# Antibody Fv mutants against CheX

The target was chemotaxis protein CheX.

Target sequence: MTDDTASFELPKIMKVDDCETLHGFLAGAQGKHIAFDCSAVERLSGLSAQILVMAAGVWRGQSLDVTFGSPSDGFAQSVTMLGLNDLLFPDQVTA

Starting Fv, numbered sequentially along each chain: VH: QVQLVQSGAEVKKPGASVKVSCKAFGYTLLDYTIHWVRQAPGQGLEWVGWIANFFGFTNYAQKFQGRVTMTRDTSISTAYMELSRLRSDDTAVYYCARQKVNERDLDIWGQGTMVTVSS VL: DIQMTQSPSSVSASVGDRVTIACRASESKIKALNWYQQRPGKAPQLLIYAVSSLQSGVPSRFSGSGSGTDFTLTINSLQPEDFATYYCQQMKKPPYTFGGGTKLEIK

Backbone model:
């Protein structure tokens, strides 16, 4: 297991091309921890949120950390509106 | 009800390949990682690898690297494992198993597929 | 690779007995330690995950415990359907290895 971390800055609004870029990033980051920079996010779409939820599940299921750092108000509001707090931040209650 | 149903038994000669299918019912295959585990006759369980069906990412035990390929077709809720350059010690029952979301366990198993490799 | 050593390899017991099966890992700090039951001719079934968490639908007579490298599956008051082979598995890091199995037979 590596201690390496791969970082990805989420765009303000993720469009189809951005989702393809994120998929390529995830492919190259296999085996590494992931740190998402959520500071620029204005809104998450359902598709972009689905990619993030699935990535968190796959990585955490392999004992790798996935963090959603510096969450903007837009990110936090989107996550709450989509009902995804527990899926993205499962350790929040225990941390 | 949730289940995994595998393809039928296969008999192969050394040097051939086999492709085993694993079809998901009662849930969305796309959302889960599928593991493959084998069991030689009278022996214990041996982990082969996994496929993260949403992304198509895979991880194989080093023992099988270069001989195993795991794929999926999400349109028919089916995962596949193909093992090439078969030899007699590949004779085993091959299981697919689902990993829970955000957990590290295998909660639903297919019924197994017997693959026999004989000269 | 993390080696998982189970003991005993087999045990004979009677209905109503209490049975304890041990599993030792070659590395410490295992949290993803699972137990499976395999009846003859059937696929394995998950009993215990995360060392001590009981899978939904599994009778409370099954329990798991342990930490570090040493883990135990306990079956209180054996029933006829409990005669099977039991496997531990670590999912800390790949390859996700299993113990060699413990066959529980009727006495």
């Amino acid at each position: 297991m590596t201690d390496d971390t791969a970082s990805f800055e989420l765009p303000k609004i993720m469009k189809v091309d951005d989702c393809e870029t994120l998929h390529g990033f995830l492919a190259g980051a296999q085996g590494k921890h992931i740190a998402f920079d959520c500071s620029a996010v204005e809104r998450l779409s359902g598709l972009s949120a689905q990619i993030l939820v699935m990535a968190a599940g796959v990585w955490r299921g392999q004992s790798l950390d996935v963090t959603f750092g510096s969450p903007s108000d837009g990110f936090a509001q989107s996550v709450t509106m989509l009902g995804l707090n527990d899926l993205l931040f499962p350790d929040q209650v225990t941390a | 009800q949730v289940q995994l149903v595998q393809s039928g038994a296969e008999v192969k000669k050394p040097g051939a390949s086999v492709k085993v299918s694993c079809k998901a019912f009662g849930y969305t295959l796309l959302d889960y990682t599928i593991h493959w585990v084998r069991q030689a006759p009278g022996q214990g369980l041996e982990w082969v690898g996994w496929i993260a069906n949403f992304f198509g990412f895979t991880n194989y035990a080093q023992k099988f690297q270069g001989r195993v390929t795991m794929t999926r077709d999400t349109s028919i809720s089916t995962a596949y494992m193909e093992l090439s350059r078969l030899r007699s010690d590949d004779t085993a029952v091959y299981y697919c198993a689902r990993q829970k979301v955000n957990e590290r366990d295998l909660d639903i198993w297919g019924q197994g597929t017997m693959v026999t490799v004989s000269s | 690779d993390i080696q998982m050593t189970q003991s005993p390899s087999s045990v004979s017991a009677s209905v109503g007995d209490r049975v304890t099966i041990a599993c030792r890992a070659s590395e410490s700090k295992i949290k993803a330690l699972n137990w499976y039951q395999q009846r003859p001719g059937k696929a394995p079934q998950l009993l215990i995950y995360a060392v001590s968490s009981l899978q939904s639908g599994v009778p409370s007579r099954f329990s798991g415990s342990g930490s570090g490298t040493d883990f135990t599956l306990t079956i209180n008051s054996l029933q006829p359907e409990d005669f099977a082979t039991y496997y531990c598995q670590q999912m800390k890091k790949p390859p996700y290895t299993f113990g060699g199995g413990t066959k529980l037979e009727i006495k």

All structures and binding outcomes here were computed rather than measured.

## 1. Heavy-chain Thr58His

The Thr58His mutant lost much predicted binding strength against the starting design. In CDR-H2, Thr58 had only grazed target Gln30. The mutant could not be placed reliably on CheX, and that marginal contact did not explain the loss.

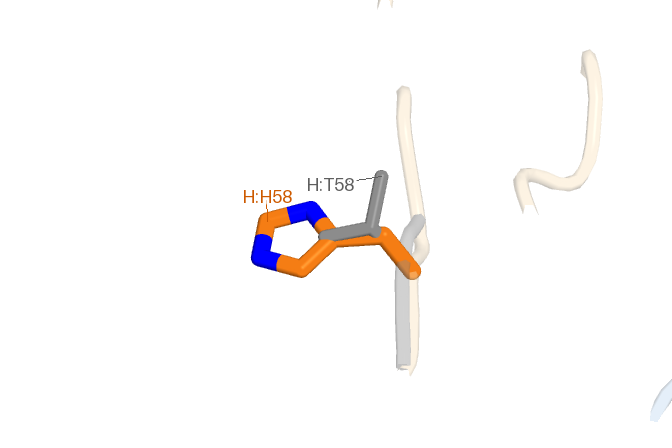
Heavy-chain Thr58His overlaid on the earlier pose, old side chain gray and new orange, with no target residue (blue in close-ups) near enough to draw. Each close-up shows one of several predicted models, with close polar atoms joined by dashes; some don't hold up in repeat predictions, and the text doesn't count them.

## 2. Heavy-chain Asp31Asn and Asp105Tyr

Asp31Asn with Asp105Tyr likely made the Fv a tighter binder, and both were carried forward. Position 31 in CDR-H1 eased away from target Met54, while position 105 in CDR-H3 had no stable contact before or after. Heavy-chain Val101 gained packing against target Gly57, and heavy-chain Asn102 formed a backbone-to-backbone hydrogen bond with that glycine, suggesting a better-seated CDR-H3.

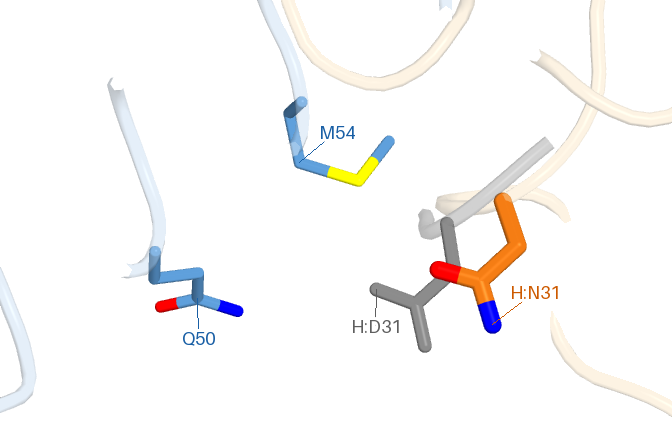
Heavy-chain Asp31Asn with target Gln50 and Met54.

## 3. Light-chain Tyr96Leu

Tyr96Leu appeared beneficial to predicted binding and was kept. The CDR-L3 tyrosine had packed against and hydrogen-bonded to target Gln62, whereas leucine made no lasting contact. The contacts left the gain unexplained.

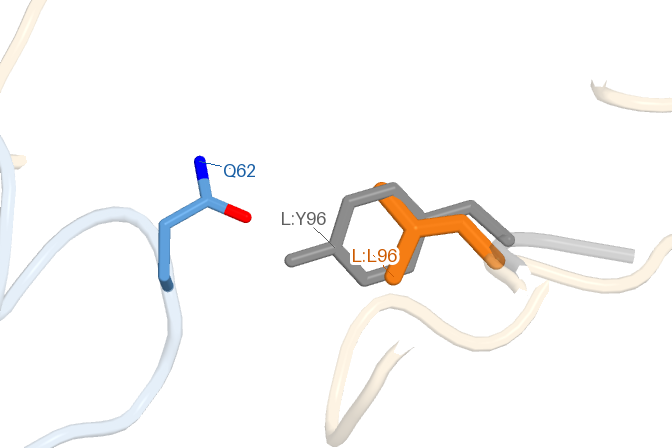
Light-chain Tyr96Leu with target Gln62.

## 4. Heavy-chain Asn31Asp

Asn31Asp tied with the best design so far in predicted binding, so Asn31 stayed. Either residue only brushed target Met54. This reversion suggested that the gain in mutant 2 owed more to Tyr105, perhaps through loop shape.

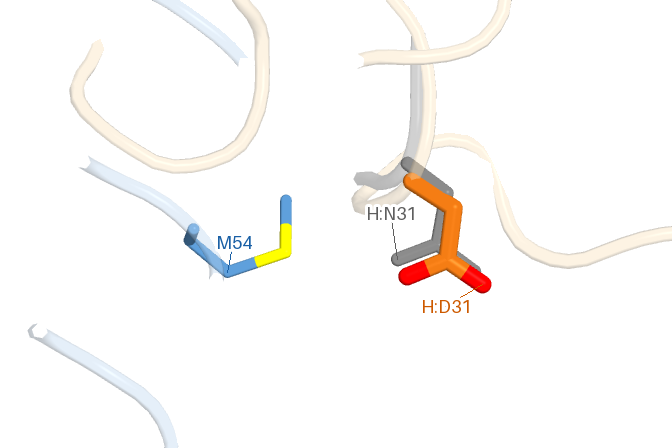
Heavy-chain Asn31Asp beside target Met54.

## 5. Heavy-chain Phe54Leu

For Phe54Leu, expected binding was far weaker than for the best design so far. The CDR-H2 ring had rested on target Gln50 and Met54. Leucine instead met Met54, Ala55 and Val58, which heavy-chain Phe55 gave up for target Ile51. This apparent displacement of Phe55 probably outweighed new contacts between heavy-chain Asn31 and target Met54.

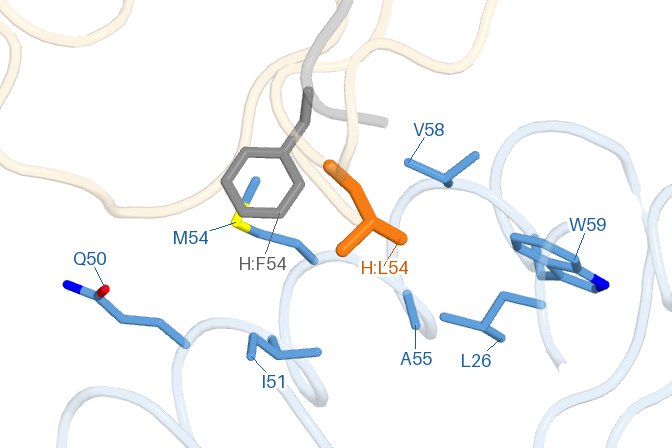
Heavy-chain Phe54Leu amid target residues including Gln50, Ile51, Met54, Ala55 and Val58.

## 6. Heavy-chain Phe54Thr

Compared with the best design so far, Phe54Thr showed a large loss of computed affinity. No dependable complex emerged. Small, polar threonine presumably could not replace the ring's broad contact with target Gln50 and Met54.

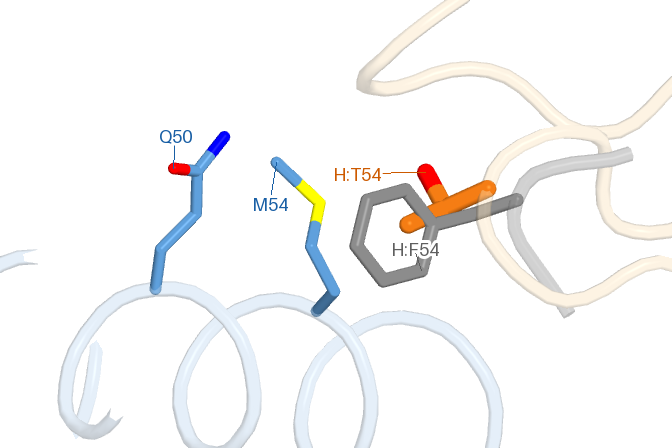
Heavy-chain Phe54Thr with target Gln50 and Met54.

## 7. Heavy-chain Gln99Thr and Arg104Asn

With Gln99Thr and Arg104Asn, the modelled interaction lost strength against the best design so far. In CDR-H3, Thr99 lacked glutamine's hydrogen bonds to target Gln62 and the Gly61 backbone. Asn104 lost arginine's bond to target Ser63 and only skimmed Gly61. Heavy-chain Asn102 also lost its bond to target Gly57. The shorter side chains probably lacked reach, though their effects were not separated.

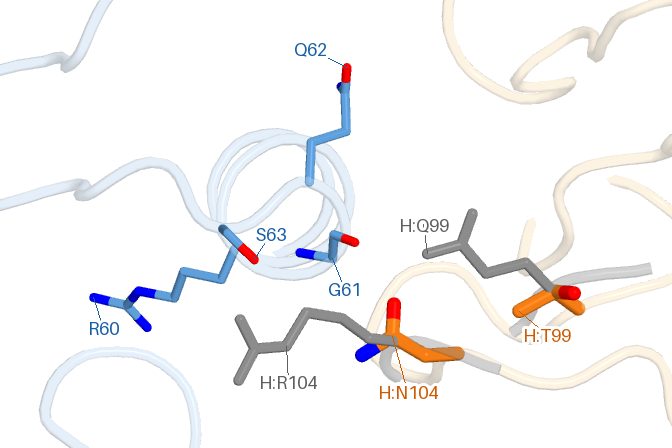
Heavy-chain Gln99Thr and Arg104Asn with target Arg60, Gly61, Gln62 and Ser63.

## 8. Heavy-chain Gln99Lys and light-chain Lys93Asp

Gln99Lys with Lys93Asp was predicted to make a far looser binder than the best design so far. Gln99 had hydrogen-bonded to target Gly61 and Gln62, and Lys93 in CDR-L3 had lain against target Met1. Both mutations altered charge, but the mutant's placement was uncertain and neither could be singled out.

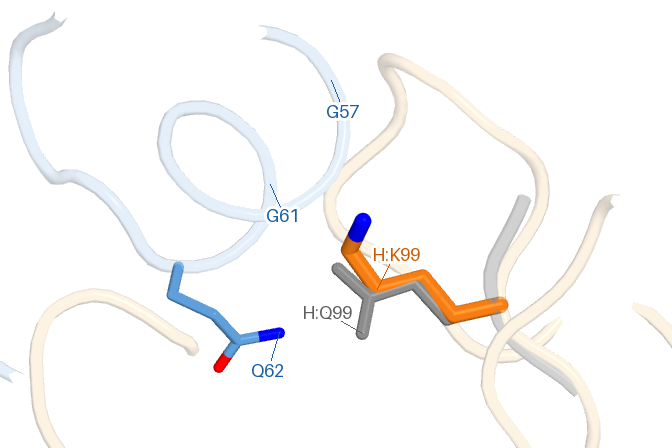
Heavy-chain Gln99Lys overlaid on the earlier pose, with target Gly57, Gly61 and Gln62.

## 9. Heavy-chain Ala52His

Ala52His appeared highly detrimental to predicted binding. The alanine methyl in CDR-H2 had sat against target Val58. The mutant gave no trustworthy pose, possibly because an imidazole ring could not fit so close to the target helix.

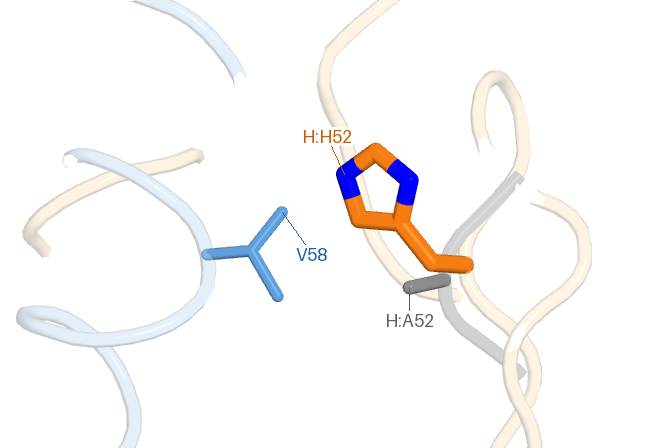
Heavy-chain Ala52His beside target Val58.

## 10. Heavy-chain Phe55Ile

Against Phe55Ile, the best design so far held a large advantage in predicted binding. Phe55 in CDR-H2 had covered a hydrophobic patch of target Leu26, Met54, Ala55 and Val58. Isoleucine yielded no reliable complex, suggesting that shape mattered as well as hydrophobicity.

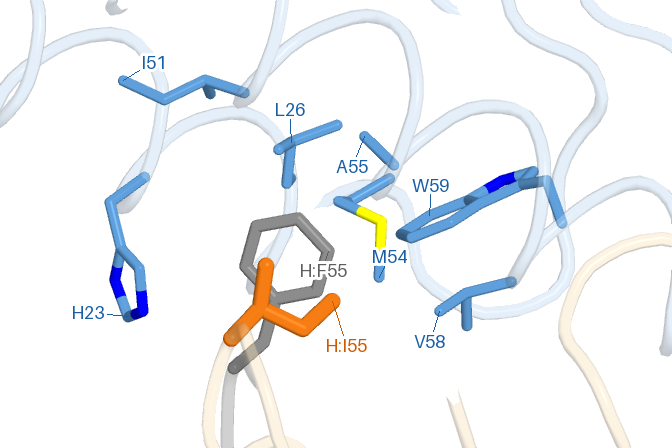
Heavy-chain Phe55Ile amid target residues including Leu26, Met54, Ala55 and Val58.

## 11. Heavy-chain Leu30Ile and Phe55Val

For Leu30Ile with Phe55Val, expected binding was far weaker than for the best design so far. The binding mode was unresolved. Leu30 in CDR-H1 had scarcely reached target Met54, so removing Phe55 from its hydrophobic patch seemed the likelier cause, though it was not isolated.

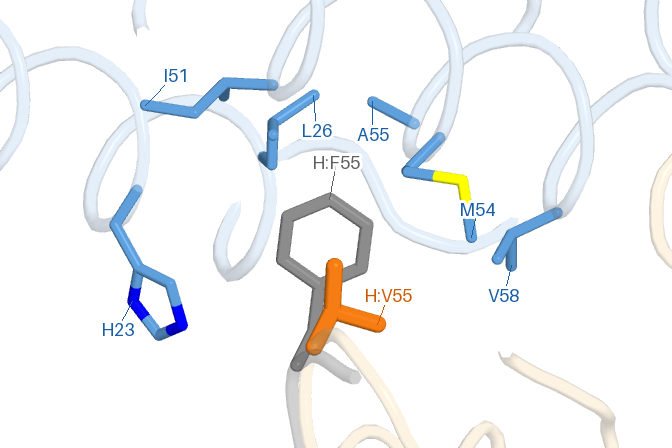
Heavy-chain Phe55Val with target residues including Leu26, Met54, Ala55 and Val58.

## 12. Heavy-chain Phe57His

Phe57His showed a steep loss of computed affinity relative to the best design so far. In CDR-H2, histidine retained the packing against target Ala27, Gln30 and Trp59 but lost Leu26. A smaller, more polar ring probably suited this largely nonpolar surface poorly.

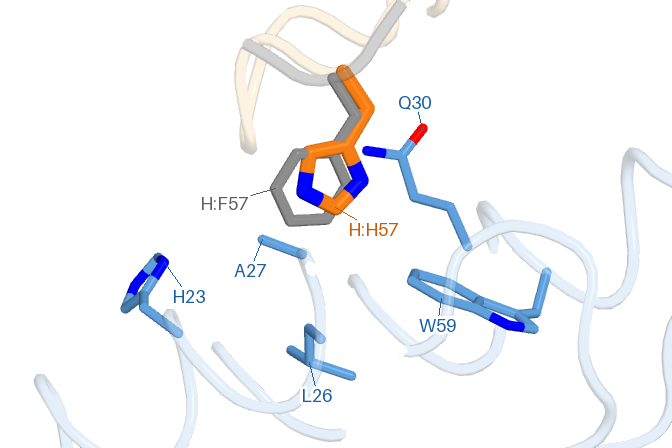
Heavy-chain Phe57His with target His23, Leu26, Ala27, Gln30 and Trp59.

## 13. Heavy-chain Phe57Asp and light-chain Leu96Phe

With Phe57Asp and Leu96Phe, the modelled interaction lost much strength against the best design so far. No convincing pose was found. Leu96 had made no persistent contact, whereas aspartate replaced a ring lying against target Leu26 and Trp59. Burying a charge there was plausibly costly, although Phe96 may have contributed.

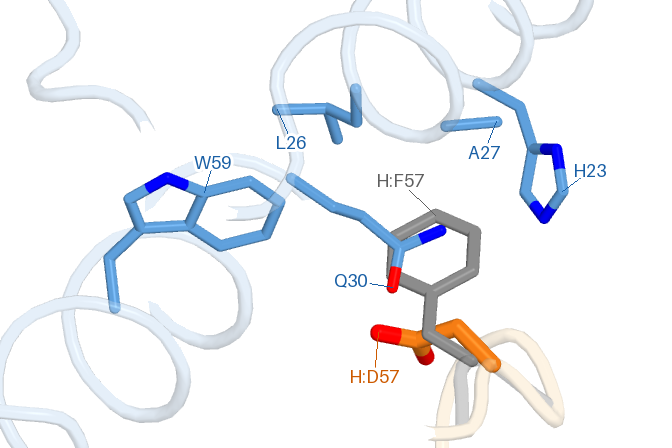
Heavy-chain Phe57Asp overlaid on the earlier pose, with target His23, Leu26, Ala27, Gln30 and Trp59.

## 14. Heavy-chain Phe55Trp

Phe55Trp was predicted to make a much looser binder than the best design so far. Tryptophan added packing against target His23 and Ile51 and a backbone hydrogen bond to His23, but left Val58. Heavy-chain Phe54 and Val101 lost target Gln50 and Met54, respectively, suggesting that the larger ring unsettled the surrounding fit.

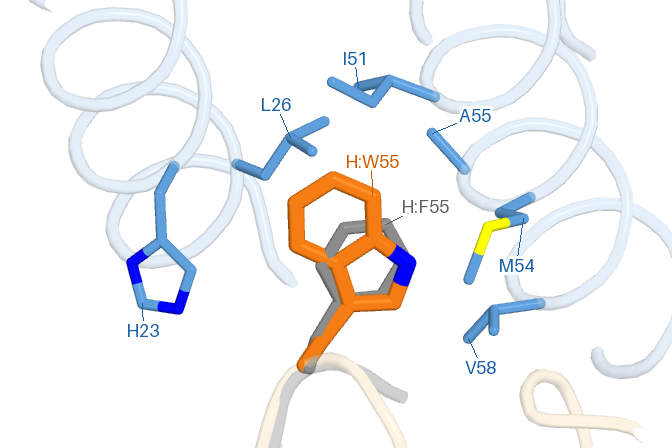
Heavy-chain Phe55Trp with target His23, Leu26, Ile51, Met54, Ala55 and Val58.

## 15. Heavy-chain Phe57Trp and Arg104Gln

Phe57Trp with Arg104Gln appeared strongly detrimental to predicted binding. Trp57 still met target Leu26, Ala27, Gln30 and Trp59, and Gln104 preserved the packing against target Gly61 and the hydrogen bond to Ser63. These unchanged contacts did not account for the loss.

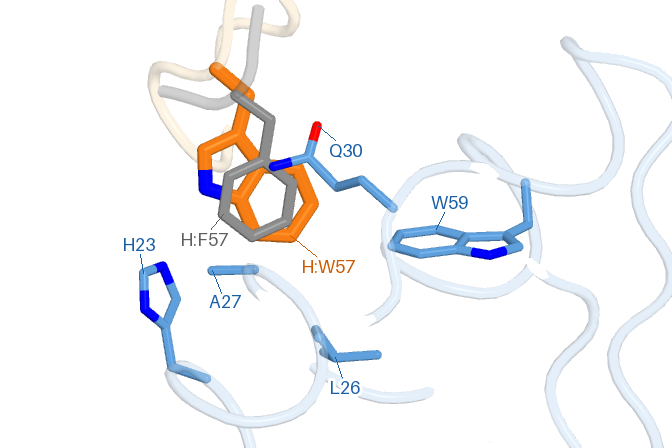
Heavy-chain Phe57Trp with target His23, Leu26, Ala27, Gln30 and Trp59.

## 16. Heavy-chain Thr33Phe

Thr33Phe held a large advantage in predicted binding over the best design so far and was carried forward. The CDR-H1 threonine had made no stable contact, while phenylalanine reached target Val58, Gly61 and Gln62. The ring probably filled unused space at the helix end, outweighing a lost backbone hydrogen bond between light-chain Lys92 and target Ser63.

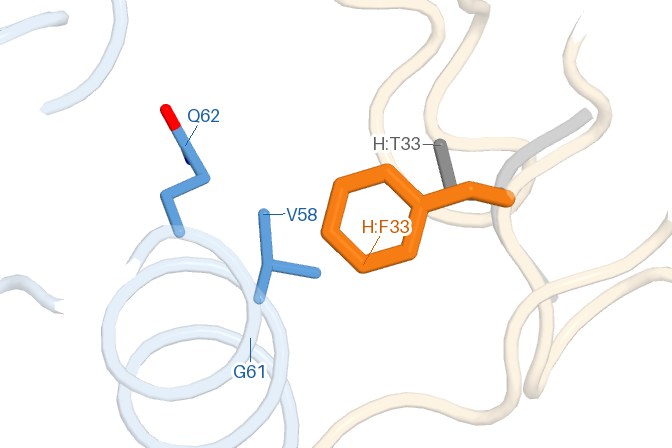
Heavy-chain Thr33Phe with target Val58, Gly61 and Gln62.

## 17. Heavy-chain Arg104Ile

For Arg104Ile, expected binding was on par with the best design so far, and Arg104 stayed. Isoleucine still packed against target Gly61 but lost the packing and hydrogen bond with Ser63. Neither that bond nor the positive charge seemed essential in this background.

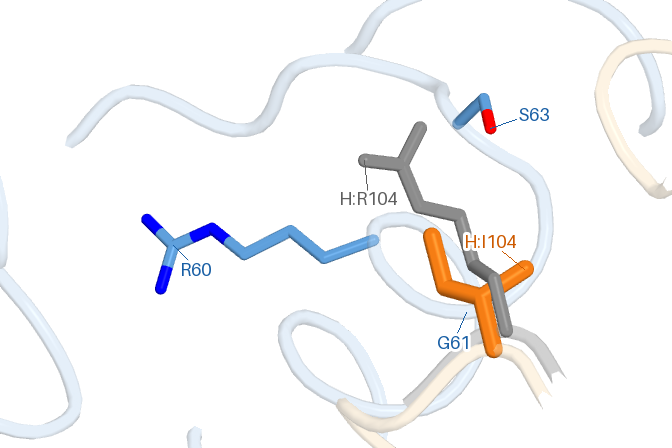
Heavy-chain Arg104Ile with target Arg60, Gly61 and Ser63.

## 18. Heavy-chain Phe54Thr

Phe54Thr, now alongside Phe33, showed a large loss of computed affinity compared with the best design so far. Threonine kept target Met54 but lost Gln50, and heavy-chain Val101 came away from Met54. Heavy-chain Phe55 gained target His23, apparently too little to replace the missing ring.

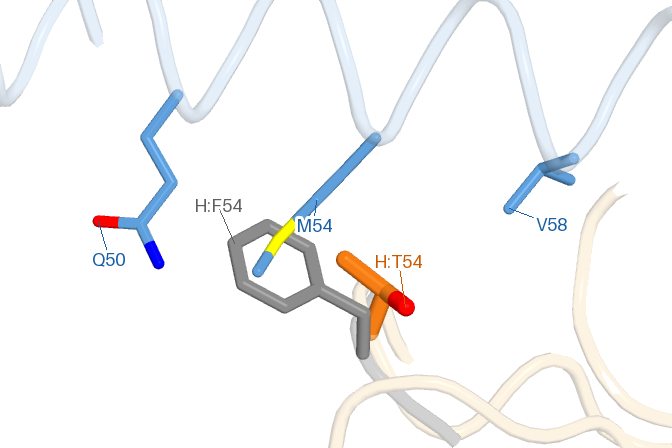
Heavy-chain Phe54Thr with target Gln50, Met54 and Val58.

## Final design

Mutant 16 was best overall, with far stronger predicted binding than the start and a confidently modelled interface. It carried heavy-chain Asp31Asn, Thr33Phe and Asp105Tyr, and light-chain Tyr96Leu.

Final sequence: VH: QVQLVQSGAEVKKPGASVKVSCKAFGYTLLNYFIHWVRQAPGQGLEWVGWIANFFGFTNYAQKFQGRVTMTRDTSISTAYMELSRLRSDDTAVYYCARQKVNERYLDIWGQGTMVTVSS VL: DIQMTQSPSSVSASVGDRVTIACRASESKIKALNWYQQRPGKAPQLLIYAVSSLQSGVPSRFSGSGSGTDFTLTINSLQPEDFATYYCQQMKKPPLTFGGGTKLEIK

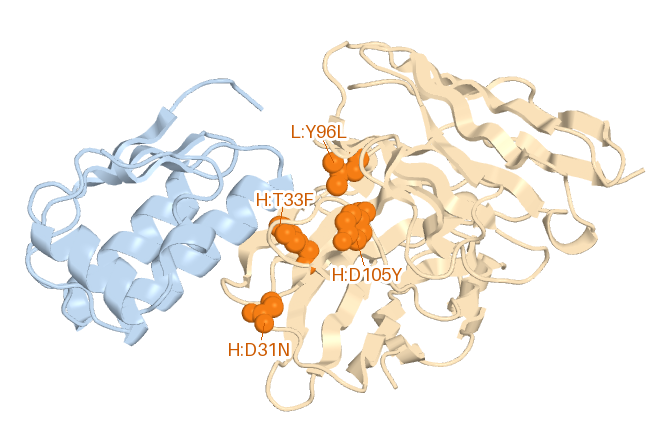
The final complex, with CheX pale blue, the Fv pale orange and side chains differing from the start as orange spheres.

## What CheX wants from a binder

The predictions favored heavy-chain phenylalanines against the target helices: Phe54 on Gln50 and Met54, Phe55 on the patch around Leu26 and Val58, Phe57 by Ala27 and Trp59, and Phe33 over Val58, Gly61 and Gln62. They also favored a small alanine at heavy-chain 52 and retaining heavy-chain Thr58.

In the preferred CDR-H3, Val101 supplied nonpolar packing while Gln99 and Asn102 hydrogen-bonded to the target backbone. Heavy-chain 31 accepted asparagine or aspartate, and 104 arginine or isoleucine. Leucine was preferred to tyrosine at light-chain 96, and probably tyrosine to aspartate at heavy-chain 105, despite their lack of stable contacts.

The models argued chiefly against adding bulk at heavy-chain 52 or replacing the rings at 54, 55 and 57. Every mutant that replaced one, whether with a smaller, more polar or larger side chain, was predicted to bind far more weakly.